# Design review: an antibody Fv against a CENP-V/GFA domain protein

The target is a CENP-V/GFA domain-containing protein from Dothideomycetes, and the sequence used may be just one domain of it.

Target sequence: MNGSCQCGSVKFTTPTTQPIRLYCCHCLHCQKQSTSAFGTSAIFPAFSLPKDAPVGLWVNKKTDSGKAMNCYFCKNCGSRIMHDRGIGTVSVKGGLLDGLDWNDGIHIWTKRAVVPIPQGAVTHEGQPPSNENKKPLHQANY

Starting Fv: VH: QVQLVQSGAEVKKPGASVKVSCKAFGYTFTDFDMHWVRQAPGQGLEWVGWIDLNNGDTNYAQKFQGRVTMTRDTSISTAYMELSRLRSDDTAVYYCARAAIGKSLFIIWGQGTMVTVSS VL: DIQMTQSPSSVSASVGDRVTIACRASESVNENLNWYQQRPGKAPQLLIYAVEYLAYGVPSRFSGSGSGTDFTLTINSLQPEDFATYYCQQSKDNTGTFGGGTKLEIK

This is the structural model for those sequences.
Amino acid sequence: MNGSCQCGSVKFTTPTTQPIRLYCCHCLHCQKQSTSAFGTSAIFPAFSLPKDAPVGLWVNKKTDSGKAMNCYFCKNCGSRIMHDRGIGTVSVKGGLLDGLDWNDGIHIWTKRAVVPIPQGAVTHEGQPPSNENKKPLHQANY
Amino acid sequence: QVQLVQSGAEVKKPGASVKVSCKAFGYTFTDFDMHWVRQAPGQGLEWVGWIDLNNGDTNYAQKFQGRVTMTRDTSISTAYMELSRLRSDDTAVYYCARAAIGKSLFIIWGQGTMVTVSS
Amino acid sequence: DIQMTQSPSSVSASVGDRVTIACRASESVNENLNWYQQRPGKAPQLLIYAVEYLAYGVPSRFSGSGSGTDFTLTINSLQPEDFATYYCQQSKDNTGTFGGGTKLEIK
């Protein structure tokens, strides 16, 4: 799956053609990070942004999990690109990816929502159950 | 379809060299790293090294330093592993495996190339 | 270098059994721990990554758990097609070290 920052200076390809999960997170941190009603996260197997791309790093130590989170952004345009906690997955900001099916979006932290949640969407008032992260969204081949 | 296709089996004598190729299909070759992993008959998997397909940087397991050379030809989307001064204990199946840049998660594997070293 | 130790080296079990395979790292790999399945005569295939995530097409009877240095692969309700060798592998650094493997034999 191809993605880029707003200005195009950082371009990347994800290691799989589909994310593990697509989240629409309504928590306060995601509202602030996205400067929007909710943040979007597409979860992928861990990968690095191109070495020669203009990527900045902000280390967020104040996470709900207690693990430090590496927040990567474009130095040229400020786009937040991905979050990485040094585990085997990364969270790519969903708006930067081409071809996501937003009907797959799972709405989490809906108790903080400031906009209506789409009818029929999978929702959680807080964080999702840990077992939801174990299966791919689709049975598509790689 | 994303796939890695390796060159055919090789039979070599001790002291010779072997060069195994790995051709990529269905994706942008330089967007990923290529790793090499070998498996001696009846034995486990052993990591050999990686190559950054964009800039050609390499990193080899210490056991192979000085005997292994990894290269690529981006014009034909092909990675190579050359192992010199072959010994009988280099007899193994050699796999190429694609990983994300800077990572070692092996989602896509080649079919393997048997290299036999015998007198 | 990070060393990976698997146990047992082999196991025999019957269809329908629950099988557990252990993997231990010489130092913390955080959650950068992966499992591969290799059927006889075939290339390895990714089974589980980041401790617990199933690769595409992997049945839900497979699960992974653990943290830090101690990890477990579990197969619930073993099937005949699960006859294979299983490898753990750390991906904390980009060198990718494998465990010694566990051969699963179906009775």
């Amino acid at each position: 799956m191809n993605g880029s920052c707003q200005c195009g200076s950082v371009k990347f390809t994800t290691p799989t053609t589909q994310p593990i999960r697509l989240y629409c997170c309504h928590c306060l941190h995601c509202q602030k990070q996205s400067t929007s009603a909710f943040g979007t996260s597409a979860i992928f197997p861990a990968f690095s942004l191109p070495k020669d791309a203009p990527v900045g790093l902000w280390v967020n130590k104040k996470t709900d999990s207690g693990k430090a989170m590496n927040c990567y952004f474009c130095k040229n345009c400020g786009s937040r690109i991905m979050h990485d906690r040094g585990i085997g997955t990364v969270s790519v900001k969903g708006g930067l990816l081409d071809g996501l099916d937003w009907n797959d979006g799972i709405h989490i932290w809906t108790k903080r929502a400031v906009v209506p949640i789409p009818q029929g969407a999978v929702t959680h008032e807080g964080q999702p159950p840990s077992n939801e992260n174990k299966k791919p969204l689709h049975q598509a081949n790689y | 379809q994303v796939q890695l296709v390796q060159s055919g089996a090789e039979v070599k004598k001790p002291g010779a060299s072997v060069k195994v190729s790995c051709k990529a299909f269905g994706y942008t070759f330089t967007d990923f790293d290529m790793h090499w992993v070998r498996q001696a008959p009846g034995q486990g998997l052993e990591w050999v090294g990686w190559i950054d397909l964009n800039n050609g940087d390499t990193n080899y397991a210490q056991k192979f330093q000085g005997r292994v050379t990894m290269t690529r030809d981006t014009s034909i989307s092909t990675a190579y592993m050359e192992l010199s001064r072959l010994r009988s204990d280099d007899t193994a199946v050699y796999y190429c495996a694609r990983a994300a840049i800077g990572k070692s998660l092996f989602i896509i594997w080649g079919q393997g190339t048997m290299v036999t070293v015998s007198s | 270098d990070i060393q990976m130790t698997q146990s047992p080296s082999s196991v025999s079990a019957s269809v329908g059994d629950r099988v557990t395979i252990a993997c231990r790292a010489s130092e913390s790999v955080n959650e950068n721990l992966n499992w591969y399945q290799q059927r006889p005569g075939k290339a390895p295939q990714l089974l589980i990554y980041a401790v617990e995530y199933l690769a595409y097409g992997v049945p839900s009877r497979f699960s992974g758990s653990g943290s830090g240095t101690d990890f477990t692969l579990t197969i619930n309700s073993l099937q005949p097609e699960d006859f294979a060798t299983y490898y753990c592998q750390q991906s904390k650094d980009n060198t990718g070290t494998f465990g010694g493997g566990t051969k699963l034999e179906i009775k």

The site consists mostly of loops, with a few strand residues. It takes in Thr13 to Ile20, Pro45 to Ser48, Lys51, Lys67, Arg85 to Thr89 and the tail from Lys134 to Tyr142. Target residues carry no prefix, while H: and L: mark the antibody's heavy and light chains, each numbered sequentially.

All structures and binding changes here are computed predictions, not measurements. Each variant is built on the best design so far, called the template, and compared with it.

## CDR-L2, CDR-H1 and the target's strands

L:Tyr53Asp is predicted to weaken binding greatly. In the template, this CDR-L2 tyrosine rests against Ile20, Thr89 and Asn133. The variant has no reliable docked position, so its contacts are unknown, but a short, charged side chain probably covers Ile20 poorly.

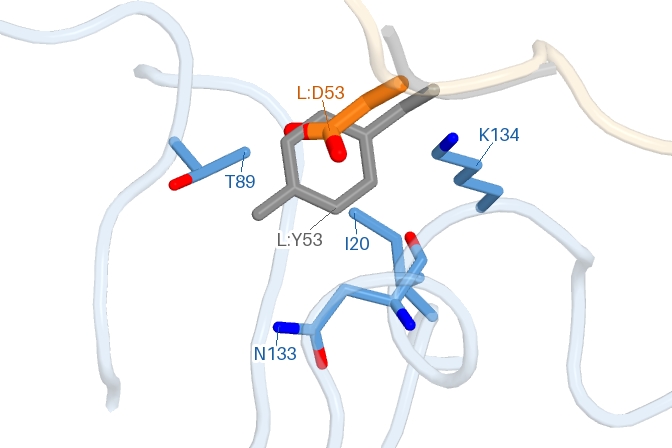
L:Tyr53Asp is overlaid on the template's pose, with the old side chain gray, the new one orange, and target residues Ile20, Thr89, Asn133 and Lys134 blue. These views use one predicted model apiece and draw its polar contacts as dashes; the text counts only contacts that most of the models share.

With H:Phe32Glu, predicted binding is much weaker. The CDR-H1 phenylalanine lies against Thr13 and Pro15, and the variant cannot be placed with confidence. Putting a charge against the nonpolar proline ring is a likely cost.

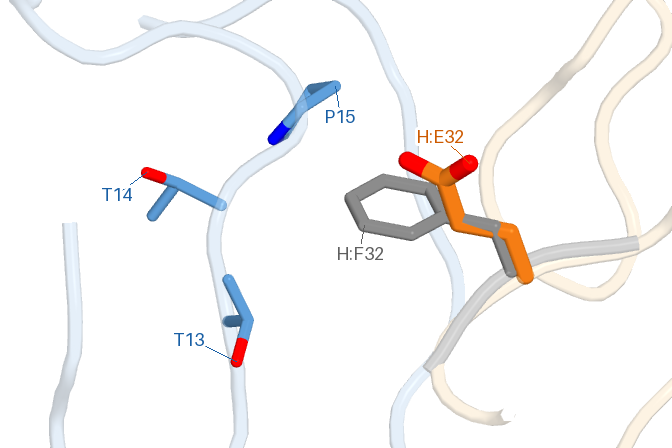
H:Phe32Glu is superimposed on the template's pose beside Thr13, Thr14 and Pro15.

The pair L:Glu31Ala and L:Tyr49Thr is strongly disfavored by the calculation. L:Glu31 in CDR-L1 forms a salt bridge with Lys67 and touches Ile87, while the framework residue L:Tyr49 covers Ile20 and Pro45. The smaller side chains may give up these contacts, but the pose is uncertain and neither replacement can be blamed alone.

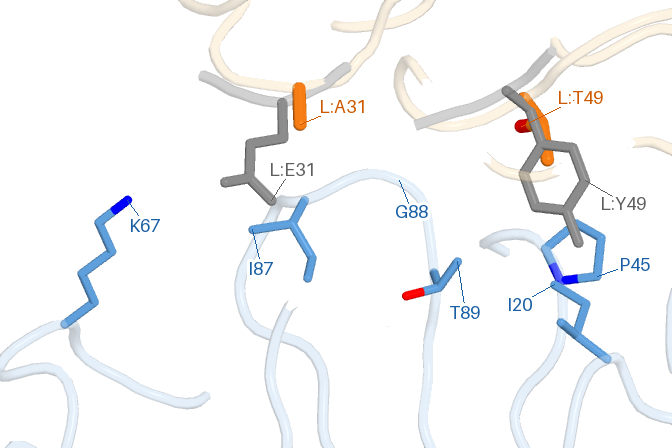
L:Glu31Ala and L:Tyr49Thr appear with Ile20, Pro45, Lys67 and Ile87.

## Around Phe47, Pro15 and Gly88

H:Ala100Ile makes the modelled interface deteriorate sharply. This CDR-H3 alanine sits against Phe47. No dependable pose emerges with isoleucine, suggesting too little room for a branched side chain, even a hydrophobic one.

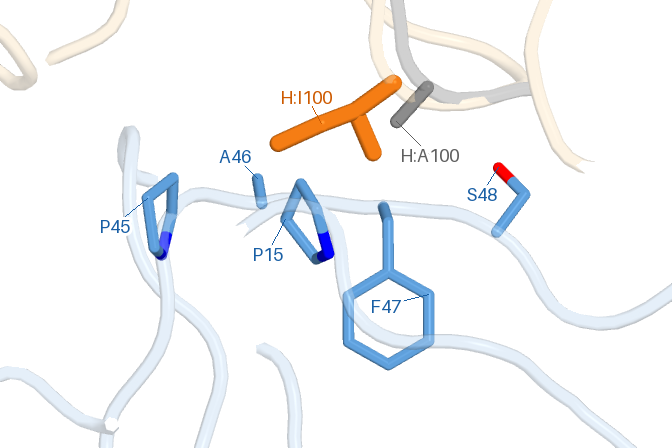
H:Ala100Ile is laid onto the template's pose near Pro15, Pro45 and Phe47.

The H:Phe32Tyr variant is predicted to bind far more weakly. It only adds a hydroxyl to the ring that meets Thr13 and Pro15, yet its placement becomes uncertain. Together with the glutamate result, this suggests that the position tolerates polar groups poorly.

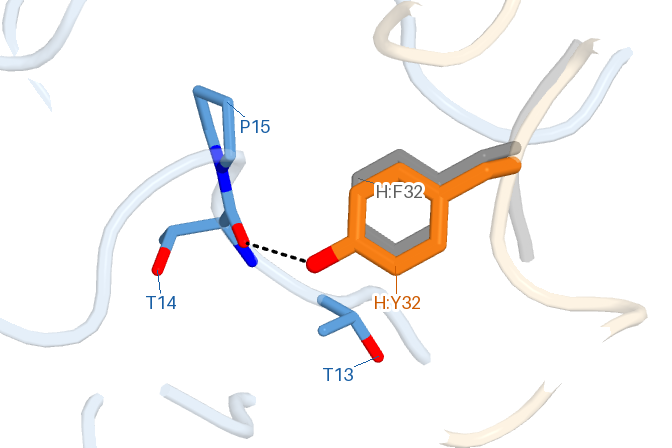
H:Phe32Tyr is shown beside Thr13, Thr14 and Pro15.

For L:Ala50Tyr, predicted binding is far weaker. The CDR-L2 alanine fits against Gly88, where the lack of a side chain lets the target's backbone come close. A tyrosine probably crowds this spot, although there is no trustworthy pose to confirm it.

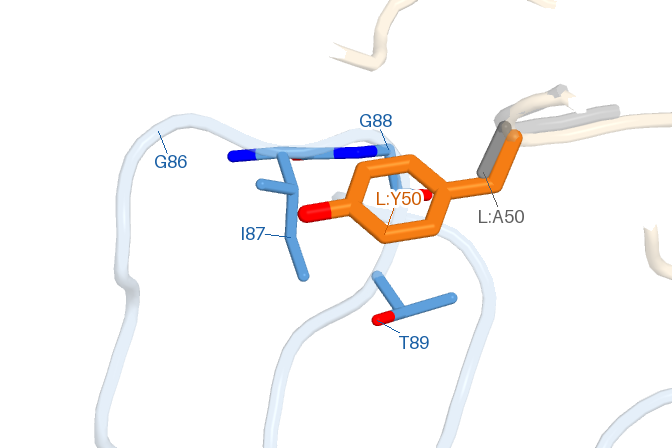
L:Ala50Tyr is overlaid on the template's pose next to Gly86 through Thr89.

## The target's tail and CDR-H3

L:Glu52Asp is predicted to weaken binding. The CDR-L2 glutamate lies along Lys134, and the variant is not reliably placed. Aspartate keeps the charge but is a methylene shorter, so reach appears to matter.

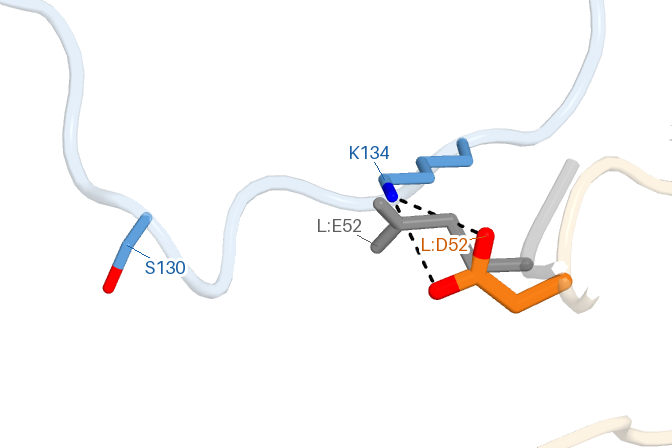
L:Glu52Asp is drawn with Ser130 and Lys134.

Combining H:Ile101Val with L:Tyr56Ser leaves predicted binding about the same. In CDR-H3, valine keeps a hydrogen bond from its backbone to Ser48 but loses the backbone-to-backbone one. In CDR-L2, the tyrosine touches Thr16, Pro136, His138 and Tyr142 and hydrogen-bonds with Gln18 and Tyr142, whereas serine makes no lasting contact. H:Phe32 also loses Pro15. The contacts do not explain why these losses cost so little. The starting design remains the template.

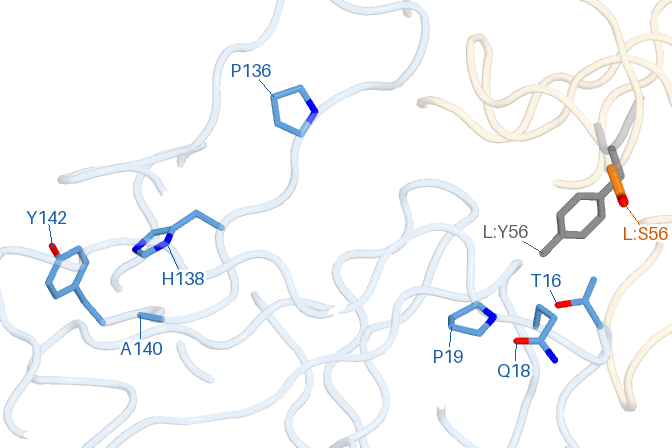
L:Tyr56Ser is shown among Thr16, Gln18, Pro136, His138 and Tyr142.

H:Ile107Phe is predicted to strengthen binding greatly. Isoleucine at this CDR-H3 position meets Tyr142, and phenylalanine keeps that contact while reaching Pro45. The larger, flat ring probably fills the space between the two target rings better. Elsewhere, H:Arg98 moves its hydrogen bond from the backbone of Pro15 to that of Tyr142, and H:Phe32 loses Thr13. This variant becomes the template.

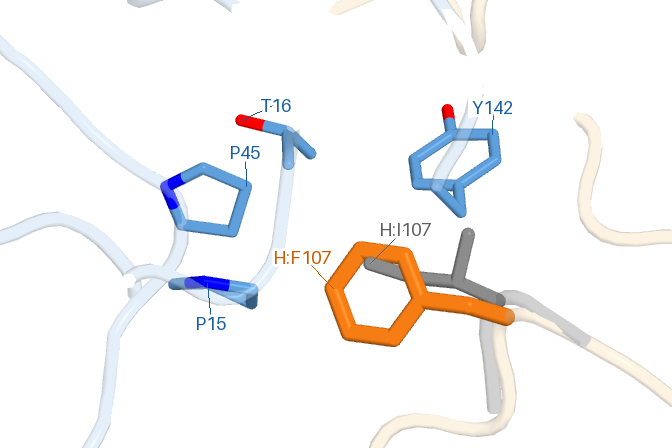
H:Ile107Phe appears with Pro15, Thr16, Pro45 and Tyr142.

## The light chain at Gly86 and Lys134

With L:Asn30Phe and L:Tyr49Arg together, the modelled interface deteriorates severely. In the template, L:Asn30 of CDR-L1 hydrogen-bonds to Lys67 and the Gly86 backbone, which a phenylalanine side chain cannot do. Arginine would bring a charge to the nonpolar Ile20 and Pro45. Either could be responsible, and the variant has no settled pose.

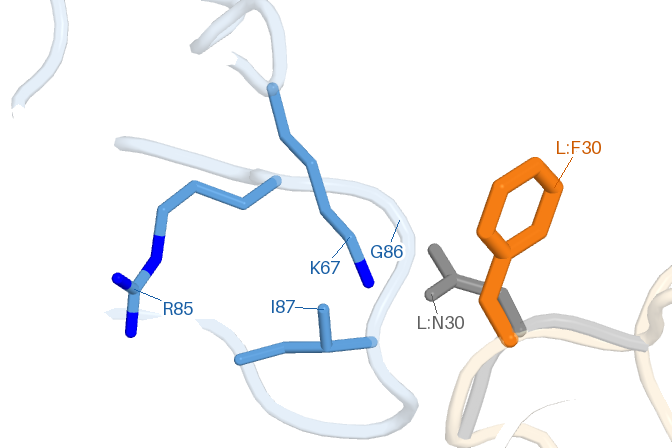
L:Asn30Phe is superimposed on the template's pose near Lys67, Arg85, Gly86 and Ile87.

L:Asn32Ala is heavily disfavored by the calculation. This CDR-L1 asparagine hydrogen-bonds to the backbone at Gly86 and Gly88, while alanine holds no steady contact. The backbone bond between L:Leu54 and Lys134 also disappears. A glycine-rich loop offers mainly backbone groups, which likely explains the value of an amide here.

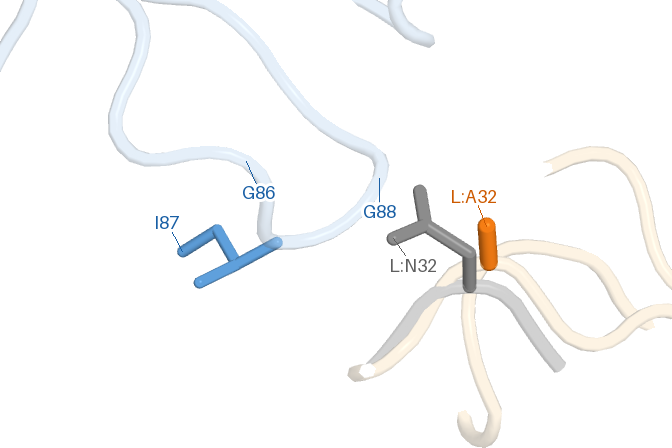
L:Asn32Ala is shown facing Gly86, Ile87 and Gly88.

A variant carrying L:Asn32Glu and L:Tyr53Glu is predicted to bind much more weakly. Glutamate cannot donate hydrogen bonds to the glycine loop as asparagine can, and it lacks the ring that covers Ile20, Thr89 and Lys134. The pose is unreliable, but the earlier single replacements suggest that both changes could hurt.

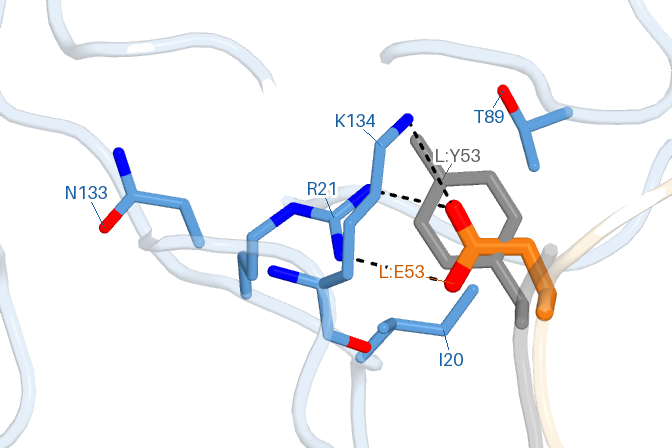
L:Tyr53Glu is drawn with Ile20, Arg21, Thr89, Asn133 and Lys134.

L:Glu52Lys makes predicted binding far weaker. It puts a positive charge where glutamate lies against Lys134, so repulsion is plausible, though the variant cannot be confidently docked. Read alongside the aspartate result, this suggests that both length and charge count.

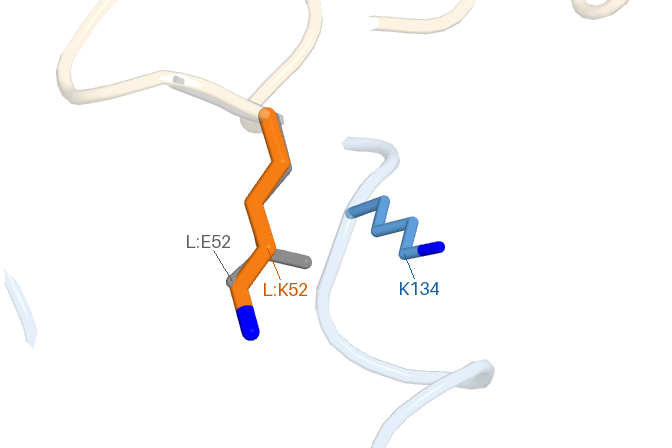
L:Glu52Lys is laid onto the template's pose beside Lys134.

## CDR-H3 along Pro45 to Ser48

The H:Ile101Asn variant is predicted to bind more tightly. Asparagine keeps the backbone-to-backbone hydrogen bond with Ser48 but not the other bond to that residue. Its neighbour H:Ala100 shifts from Phe47 to Pro15, and L:Tyr56 gains Asn141, while hydrogen bonds from H:Asp31 to Thr13 and from L:Leu54 to Lys134 are lost. The new side chain adds no contact, so the cause is unclear and may lie in how the loop settles. The replacement is carried forward.

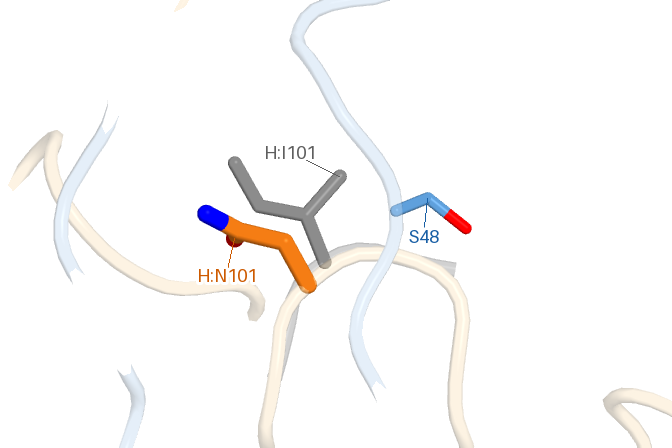
H:Ile101Asn is shown next to Ser48.

With H:Leu105Ile, predicted binding is essentially unchanged. Leucine only grazes Pro45, and isoleucine brushes Pro45 and Ala46, as might be expected at the edge of an interface. Hydrogen bonds form from H:Asp31 to Thr13 and from H:Asn101 to the Ser48 backbone, while H:Phe107 loses a contact with Thr16. The template keeps leucine.

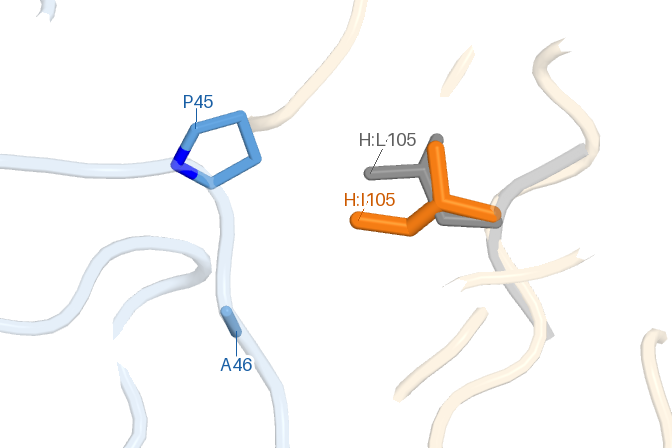
H:Leu105Ile appears beside Pro45 and Ala46.

## The light chain at Ile87 and Lys134 to Pro136

When L:Glu31Gly is paired with L:Leu54Tyr, the modelled interface improves. L:Glu31 rests on Ile87 in this template, without its earlier salt bridge, and glycine scarcely reaches that residue. In CDR-L2, a leucine that skims Pro136 gives way to a tyrosine that lies against Lys134 and Lys135 and forms a backbone-to-backbone hydrogen bond with Lys134. L:Tyr56 also regains Thr16, Pro136 and its bond to the Gln18 backbone. A ring against the lysines' aliphatic stems may steady the tail, but neither replacement is tested alone. Both enter the template.

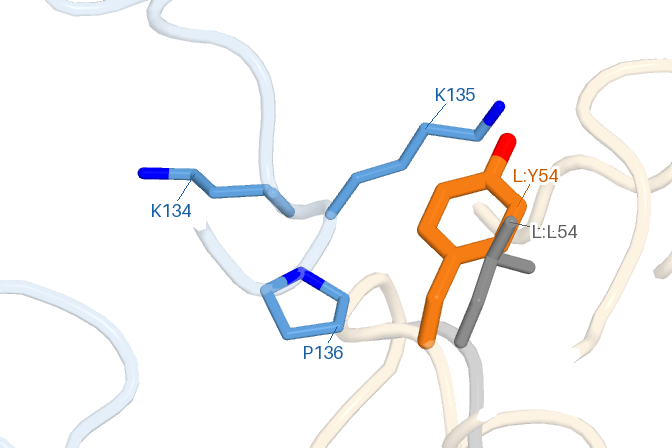
L:Leu54Tyr is drawn with Lys134, Lys135 and Pro136.

L:Tyr54Phe makes no appreciable difference to predicted binding. Phenylalanine retains the backbone bond and the contacts with Lys134 and Lys135, so the hydroxyl seems dispensable. The template keeps tyrosine.

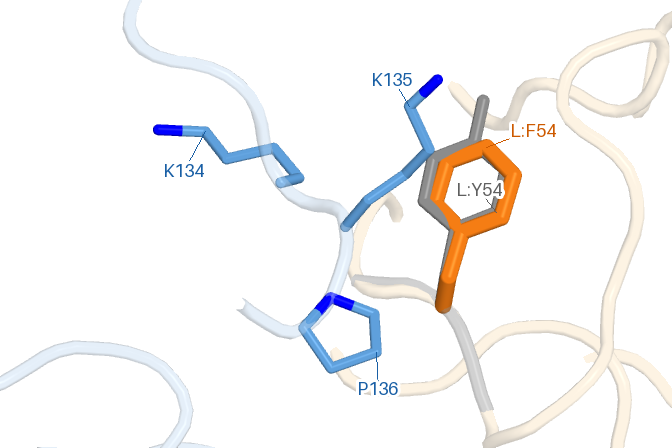
L:Tyr54Phe is shown alongside Lys134, Lys135 and Pro136.

## The whole interface

The best design carries H:Ile101Asn, H:Ile107Phe, L:Glu31Gly and L:Leu54Tyr. It is predicted to bind far more tightly than the starting Fv, and its interface is modelled with confidence.

Its sequence: VH: QVQLVQSGAEVKKPGASVKVSCKAFGYTFTDFDMHWVRQAPGQGLEWVGWIDLNNGDTNYAQKFQGRVTMTRDTSISTAYMELSRLRSDDTAVYYCARAANGKSLFFIWGQGTMVTVSS VL: DIQMTQSPSSVSASVGDRVTIACRASESVNGNLNWYQQRPGKAPQLLIYAVEYYAYGVPSRFSGSGSGTDFTLTINSLQPEDFATYYCQQSKDNTGTFGGGTKLEIK

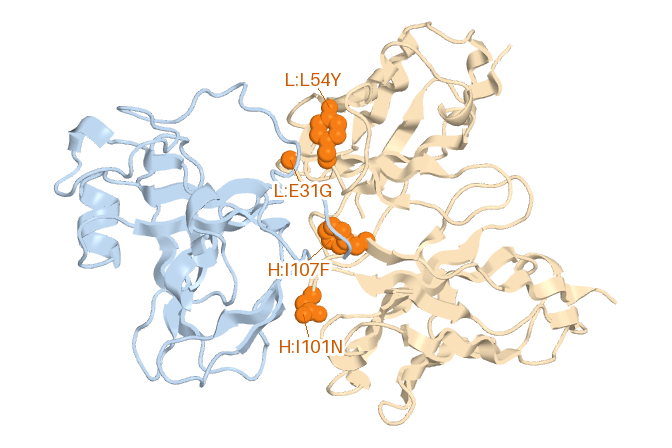
The complex shows the target in pale blue and the binder in pale orange, with side chains that differ from the start as orange spheres.

On the heavy chain, the predictions favor phenylalanine at H:107, against Pro15, Thr16, Pro45 and Tyr142, and at H:32, against Thr13 and Pro15. They also prefer asparagine at H:101, whose backbone pairs with Ser48.

On the light chain, they favor tyrosine at L:53 over Ile20 and Thr89, asparagine at L:32 for the backbone of Gly86 and Gly88, and glutamate at L:52 beside Lys134. Support for L:Asn30, L:Tyr49, and glycine at L:31 with an aromatic ring at L:54 comes only from paired replacements. H:105 accepts leucine or isoleucine, and L:Tyr56 may matter less than its broad contact suggests.

The calculation disfavors bulk at H:Ala100 and L:Ala50, a hydroxyl or acid at H:32, an acid at L:53, loss of the amide at L:32, and a shorter or positive side chain at L:52. Overall, it favors rings on the target's nonpolar patches, amides along its glycine loop, and small residues where the two surfaces already sit close.